Interviewer: The target is an apolipoprotein D and lipocalin family protein from Roseobacteraceae.

Its sequence is: MRRLILAATLALAACGEGSAPPDAARMTSLVGFEPAGLVGTWHEVAAIGRPPGASWQVDPGPGGALAISTSRDGAGQAEMVGPGRLRLSQFASPLWVLWADADMRTLVMGTPDGRIAIVLDRAARAAPDRLAAAREVLDWNGYDLAALRR

The starting minibinder is: MSEEEREEELREKLEEFAARFGLPVTENMSTEELERKFRRLAPFAKAVGGEAGEELVEYLKKLQ

Folding the sequences together gives this model.
Amino acid sequence: MRRLILAATLALAACGEGSAPPDAARMTSLVGFEPAGLVGTWHEVAAIGRPPGASWQVDPGPGGALAISTSRDGAGQAEMVGPGRLRLSQFASPLWVLWADADMRTLVMGTPDGRIAIVLDRAARAAPDRLAAAREVLDWNGYDLAALRR
Amino acid sequence: MSEEEREEELREKLEEFAARFGLPVTENMSTEELERKFRRLAPFAKAVGGEAGEELVEYLKKLQ
Repeated sequence: MRRLILAATLALAACGEGSAPPDAARMTSLVGFEPAGLVGTWHEVAAIGRPPGASWQVDPGPGGALAISTSRDGAGQAEMVGPGRLRLSQFASPLWVLWADADMRTLVMGTPDGRIAIVLDRAARAAPDRLAAAREVLDWNGYDLAALRR
Repeated sequence: MSEEEREEELREKLEEFAARFGLPVTENMSTEELERKFRRLAPFAKAVGGEAGEELVEYLKKLQ
């Protein structure tokens, strides 16, 4: 039983002191995400790492790609670059779908470096229970909820 | 059965739910931490997982 002594001493002290974004090993994208479900109108009802409030219009595009227009960034395209992982021409980094509710009314997306998250909802004001669920998903994925803007 | 067998069974079940919800589980999350995260999620479980979320709520009730 004395073997427990060895492990405790090390490294523990300094390494985790700074606030770091979650690493990719703690995040996962929604494997069963269907991109056609993104079609329609969305509103950014909360965000981390950028202001919320933009609206998105998503339409089917040629070759199965999605056409996405946002009120902030203008027109662009999205393509799936992995399960639940989208490359949008308006963003420098892929967006991972971290969660989508069963009715495709609320989505949580994040960048793999953990610096940006966006909560999208079909309504300009998400229902309180849906926004609360989105917050729990973000917390589960390691985001700092103190940084969440509405 | 044994406490170890109960914890192992609990862990497996919680990991199954996490997979169905698309939520990450790492080796560094203890079974206690995983259960605690699911109990915090439980009030929103239907919104997060639909039918699977309702199953989670029923499962957590059985653990009491």

All structures and binding outcomes here are computed predictions, not measurements.

Do the binder edits L23V, V48T and G50R damage the interface?

Designer: Yes, predicted binding suffers badly, so the starting design stays. Binder Leu23 originally rests against target Trp140, Val48 against target Trp99, and Gly50 grazes target Ala102. The edited binder has no reliable placement. Shrinking one hydrophobic side chain and making another polar may weaken both tryptophan contacts, but no single edit can be blamed.

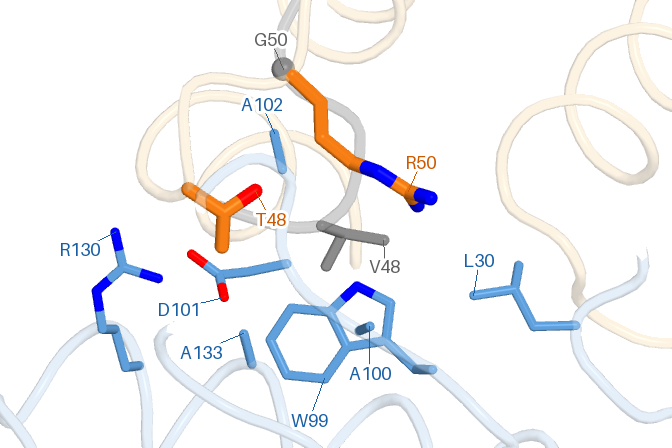
V48T and G50R laid onto the earlier pose near target Trp99 and Ala102, with old side chains gray, new ones orange and target residues blue. Each close-up shows one of several predicted models, with close polar atoms joined by dashes; the description keeps to bonds found in a majority of the models.

Interviewer: How do L23F, P24D and A47S affect the thermodynamic favourability of binding?

Designer: It is predicted to go down, and the edits are dropped. Binder Pro24 nestles among target Arg26, Thr28, Trp140 and Asn141, with a backbone hydrogen bond to Trp140. Binder Leu23 shares that tryptophan, while Ala47 brushes target Asp101. No dependable pose emerges afterwards. A charged aspartate and a bulkier neighbour could both disturb the loop's fit.

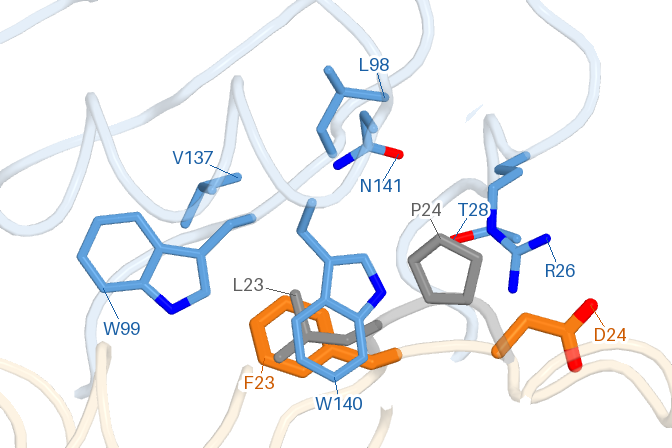
P24D and L23F with target Arg26, Thr28, Trp140 and Asn141.

Interviewer: Would K37Y with F38W compromise the binder's hold?

Designer: Yes, the modelled hold weakens, so neither is kept. Lys37 and Phe38, in the binder's second helix, both lie against target Trp140. Bigger aromatic groups might crowd it, though the new pose is too uncertain to show that.

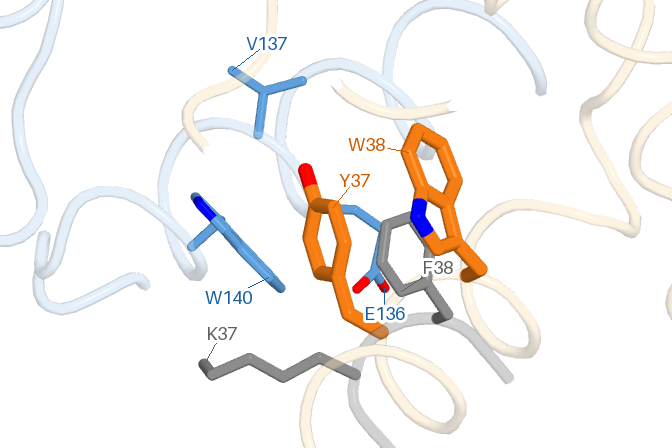
K37Y and F38W with target Glu136, Val137 and Trp140.

Interviewer: Do L41I and V48L give better affinity than the best design so far?

Designer: No, predicted affinity is about equal, and the pair is not adopted. Binder Leu41 only skims target Glu136 and Trp140, whereas Ile41 settles against them. Binder Leu48 keeps the contact with target Trp99, adds a backbone hydrogen bond to it and reaches target Ala133. The contacts don't explain why this brings no gain.

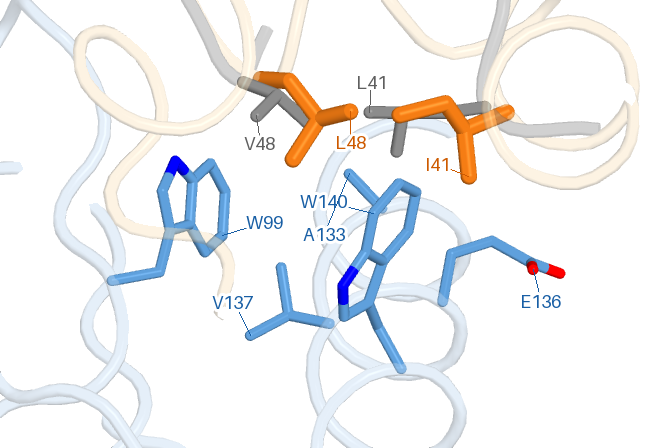
V48L and L41I with target Trp99, Ala133, Glu136 and Trp140.

Interviewer: Is the interface harmed by L23P, R40M and F44L?

Designer: Yes, binding is expected to suffer greatly, and all three are discarded. Beforehand, binder Leu23 touches target Trp140, Arg40 forms a salt bridge with target Asp139, and Phe44 covers target Ala132, Ala133 and Glu136. The variant cannot be placed with confidence. Methionine cannot form that bridge, proline restricts the backbone and leucine lacks the flat ring, so any could contribute.

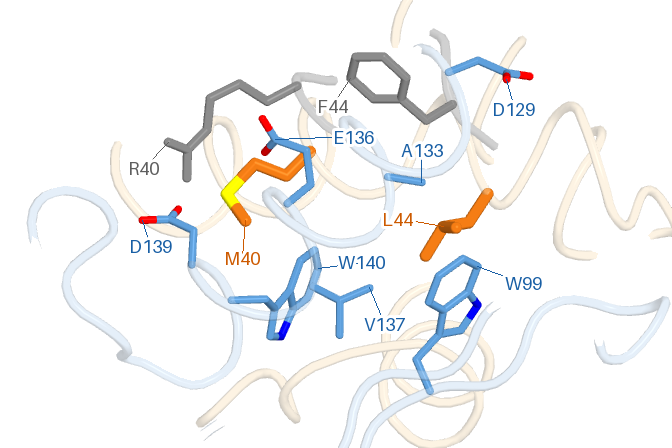
F44L and R40M laid onto the earlier pose near target Ala133, Glu136 and Asp139.

Interviewer: What does F44Y alone do to the favourability of binding?

Designer: It is essentially unaffected in the prediction, so binder Phe44 stays. Tyrosine still covers target Ala132 and Ala133, while trading target Glu136 for Asp129. These small alanines seem to offer a surface that suits either ring.

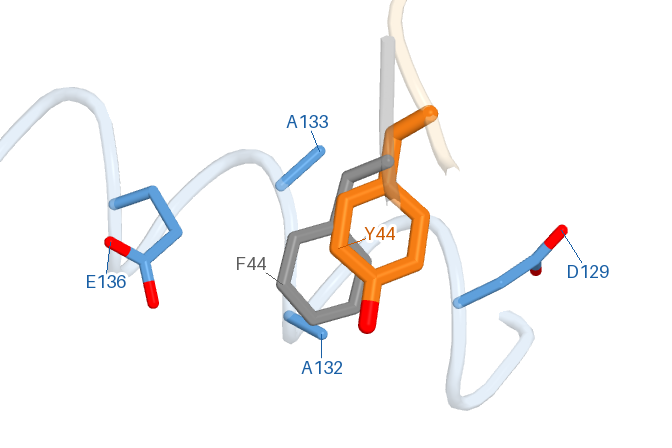
F44Y with target Asp129, Ala132, Ala133 and Glu136.

Interviewer: Would F38Y, L41P and A47L loosen the hold?

Designer: Yes, the predicted hold is far weaker, and the set is rejected. Binder Phe38 had leaned on target Trp140, with Leu41 just reaching target Glu136 and Trp140, and Ala47 just reaching target Asp101. No trustworthy pose remains. Proline may disrupt the binder's second helix, although this step doesn't isolate it.

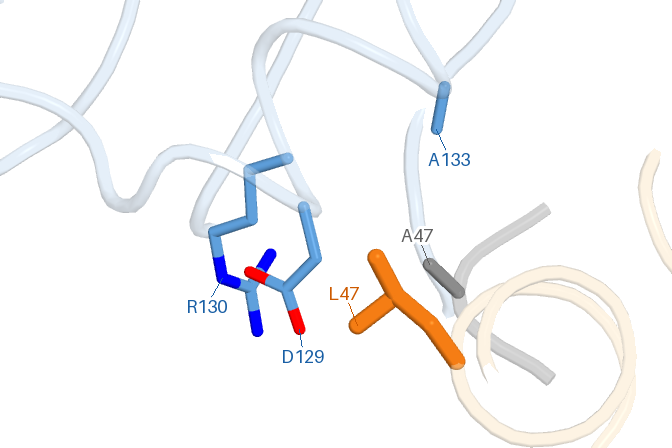
A47L with target Asp129, Arg130 and Ala133.

Interviewer: Does K37S improve affinity over the best design so far?

Designer: No, computed affinity is poorer, so binder Lys37 remains. It lies along target Trp140, and with serine the binder's placement becomes uncertain. Lysine's long hydrocarbon stem can cover an aromatic ring, and serine is probably too short for that.

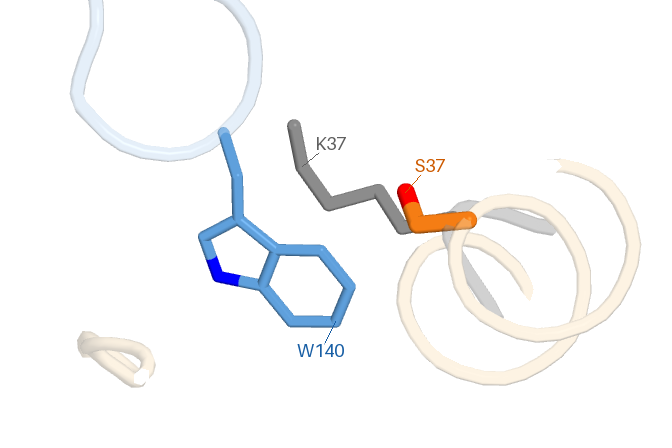
K37S with target Trp140.

Interviewer: Do L41I and V48I damage the interface?

Designer: No, they are predicted to benefit binding, and both are carried forward. The pose shifts, and binder Ile41 sits against target Glu136 and Trp140, which leucine only skimmed. Where binder Val48 rested on target Trp99, Ile48 makes a backbone hydrogen bond to it and fits against target Ala133 and Val137. The earlier pair with V48L made no headway, so isoleucine's branching near the backbone apparently suits this spot better than leucine's shape. Whether L41I is needed remains open.

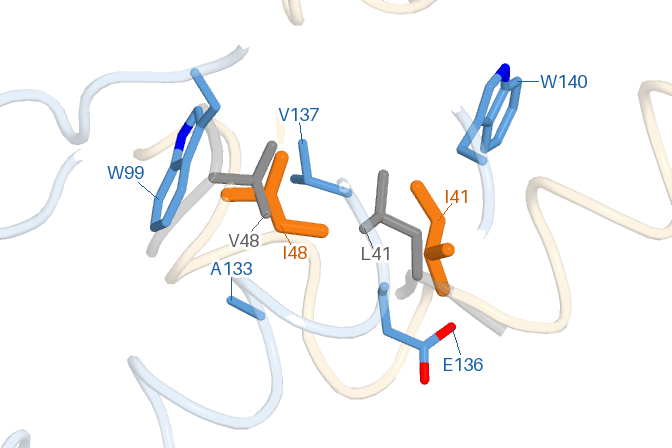
V48I and L41I with target Trp99, Ala133, Glu136, Val137 and Trp140.

Interviewer: How does the favourability of binding respond to F38S?

Designer: It falls in the prediction, and the edit is dropped. Binder Ser38 hardly reaches target Trp140, against which phenylalanine lay. The pose also moves, and binder Ile48 leaves target Val137 to lean on Trp99. Losing the ring seems to affect how the whole binder sits.

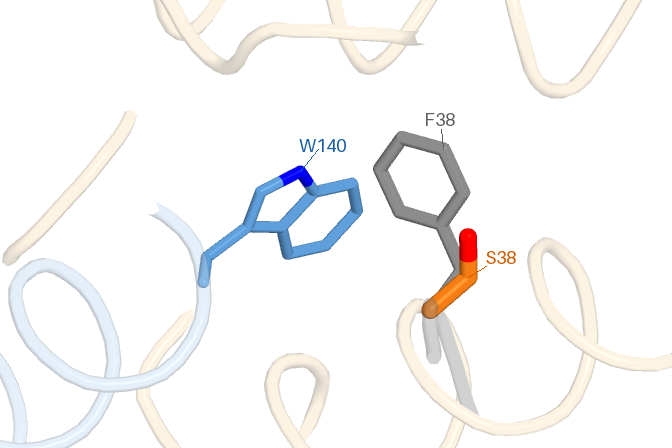
F38S with target Trp140.

Interviewer: Would F38D compromise the hold?

Designer: Yes, the modelled hold weakens sharply, so binder Phe38 stays. No convincing pose replaces the one with its ring against target Trp140. Aspartate removes the ring, as serine does, and adds a charge that is probably costly to bury.

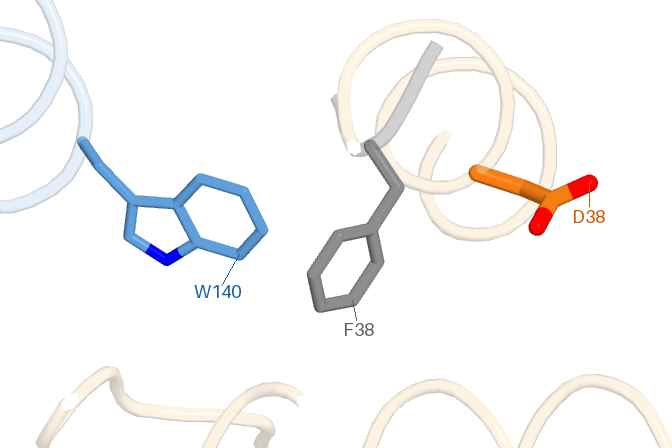
F38D laid onto the earlier pose beside target Trp140.

Interviewer: Is affinity any better with T26Q and F44M?

Designer: No, predicted affinity is poorer, and neither is retained. Binder Gln26 meets target Arg26 more fully than threonine now does, and binder Met44 keeps the contacts with target Ala132, Ala133 and Glu136. However, the binder shifts and its Ile48 loses target Val137. That loss, or swapping a rigid ring for a flexible chain, may account for the decline.

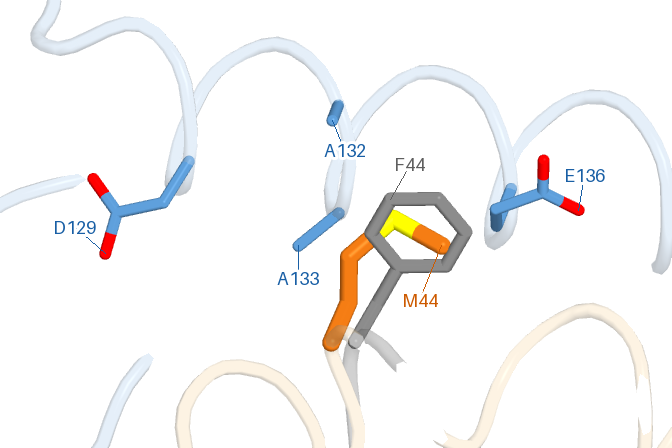
F44M with target Ala132, Ala133 and Glu136.

Interviewer: Do F21D, M29E and I41Q hurt the interface?

Designer: Yes, computed binding suffers heavily, so they are set aside. Binder Phe21 and Met29 have no steady target contact beforehand, while Ile41 lies against target Glu136 and Trp140. The variant's pose is unresolved. Polar glutamine may suit the tryptophan poorly, or the new charges may unsettle the binder's own fold.

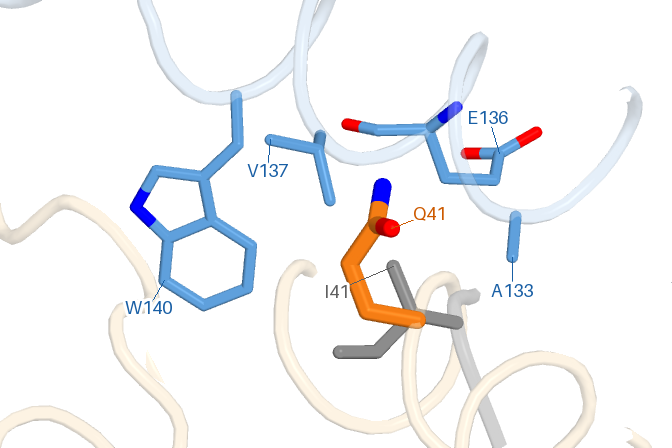
I41Q laid onto the earlier pose near target Glu136, Val137 and Trp140.

Interviewer: How do K37R, R40K and F44Y change the favourability of binding?

Designer: It is predicted to go up, and all three join the best design so far. Binder Arg37 still lies along target Trp140 and adds a hydrogen bond to its backbone. Binder Lys40 preserves the salt bridges that arginine by now makes with target Glu136 and Asp139, and binder Tyr44 still covers target Ala132, Ala133 and Glu136. The added hydrogen bond is a plausible cause, but no variant tests K37R alone.

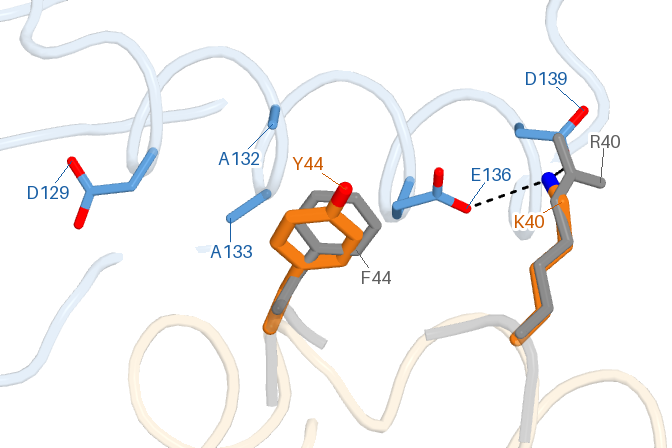
F44Y and R40K with target Ala132, Ala133, Glu136 and Asp139.

Interviewer: Would L23P with L34F weaken the hold?

Designer: Yes, it is expected to weaken severely, and both are dropped. Binder Leu23 and Leu34 each touch target Trp140, and the variant finds no reliable pose. Proline could distort the loop and phenylalanine could crowd the tryptophan. Both variants carrying L23P fare very poorly, but each includes other edits.

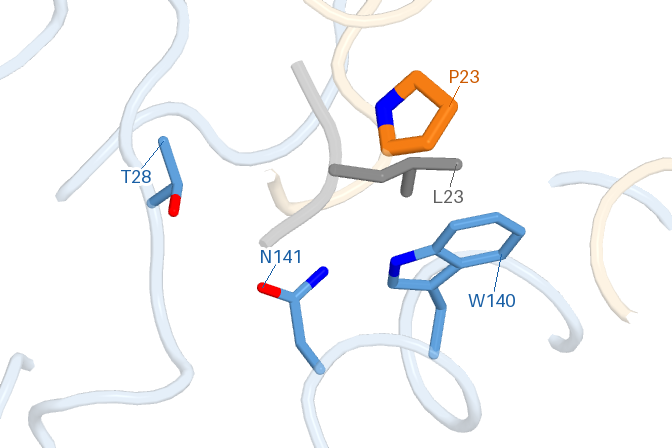
L23P with target Thr28, Trp140 and Asn141.

Interviewer: Does F21M give better affinity than the best design so far?

Designer: Yes, predicted affinity is better, and the edit is kept. Phe21, in the binder's first helix, only grazes target Leu30 at this stage, and methionine makes no consistent target contact. The contacts don't explain the gain, which might come from packing within the binder.

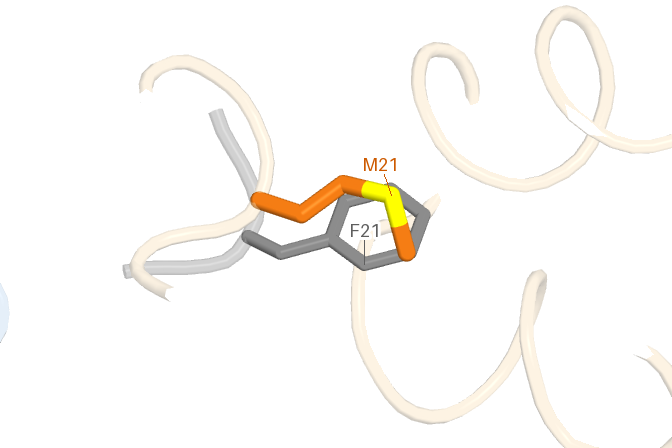
F21M, with no target residue close enough to be drawn.

Interviewer: Which design is best overall?

Designer: The one carrying F21M, K37R, R40K, L41I, F44Y and V48I. Its predicted binding is far better than the starting design's, and its interface is modelled with confidence.

Its sequence is: MSEEEREEELREKLEEFAARMGLPVTENMSTEELERRFRKIAPYAKAIGGEAGEELVEYLKKLQ

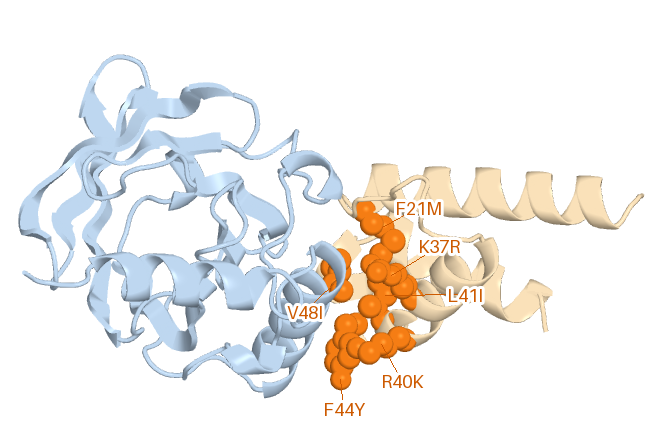
The whole final complex, with the target pale blue, the binder pale orange and side chains that differ from the start as orange spheres.

Interviewer: What does this target want from a binder?

Designer: The predictions favour a largely hydrophobic cradle around target Trp140, built from binder Leu23, Pro24, Leu34, Phe38 and Ile41. Binder position 37 completes it with a long, positively charged side chain, and arginine there also hydrogen bonds to the tryptophan's backbone. The evidence is clearest at 37 and 38, where single edits to short polar residues weaken predicted binding.

Along the same target helix, they favour a positive residue at binder position 40 for target Glu136 and Asp139, and an aromatic ring at 44 over target Ala132 and Ala133. Isoleucine suits binder position 48, against target Val137, with backbone hydrogen bonds linking binder Ala47 and Ile48 to target Trp99. Methionine is preferred to phenylalanine at binder position 21, for unclear reasons.

They argue against serine at binder position 37 or 38, and especially aspartate at 38. Proline at 23 or 41, and larger aromatics around target Trp140, also look unfavourable, though that evidence comes only from combined edits.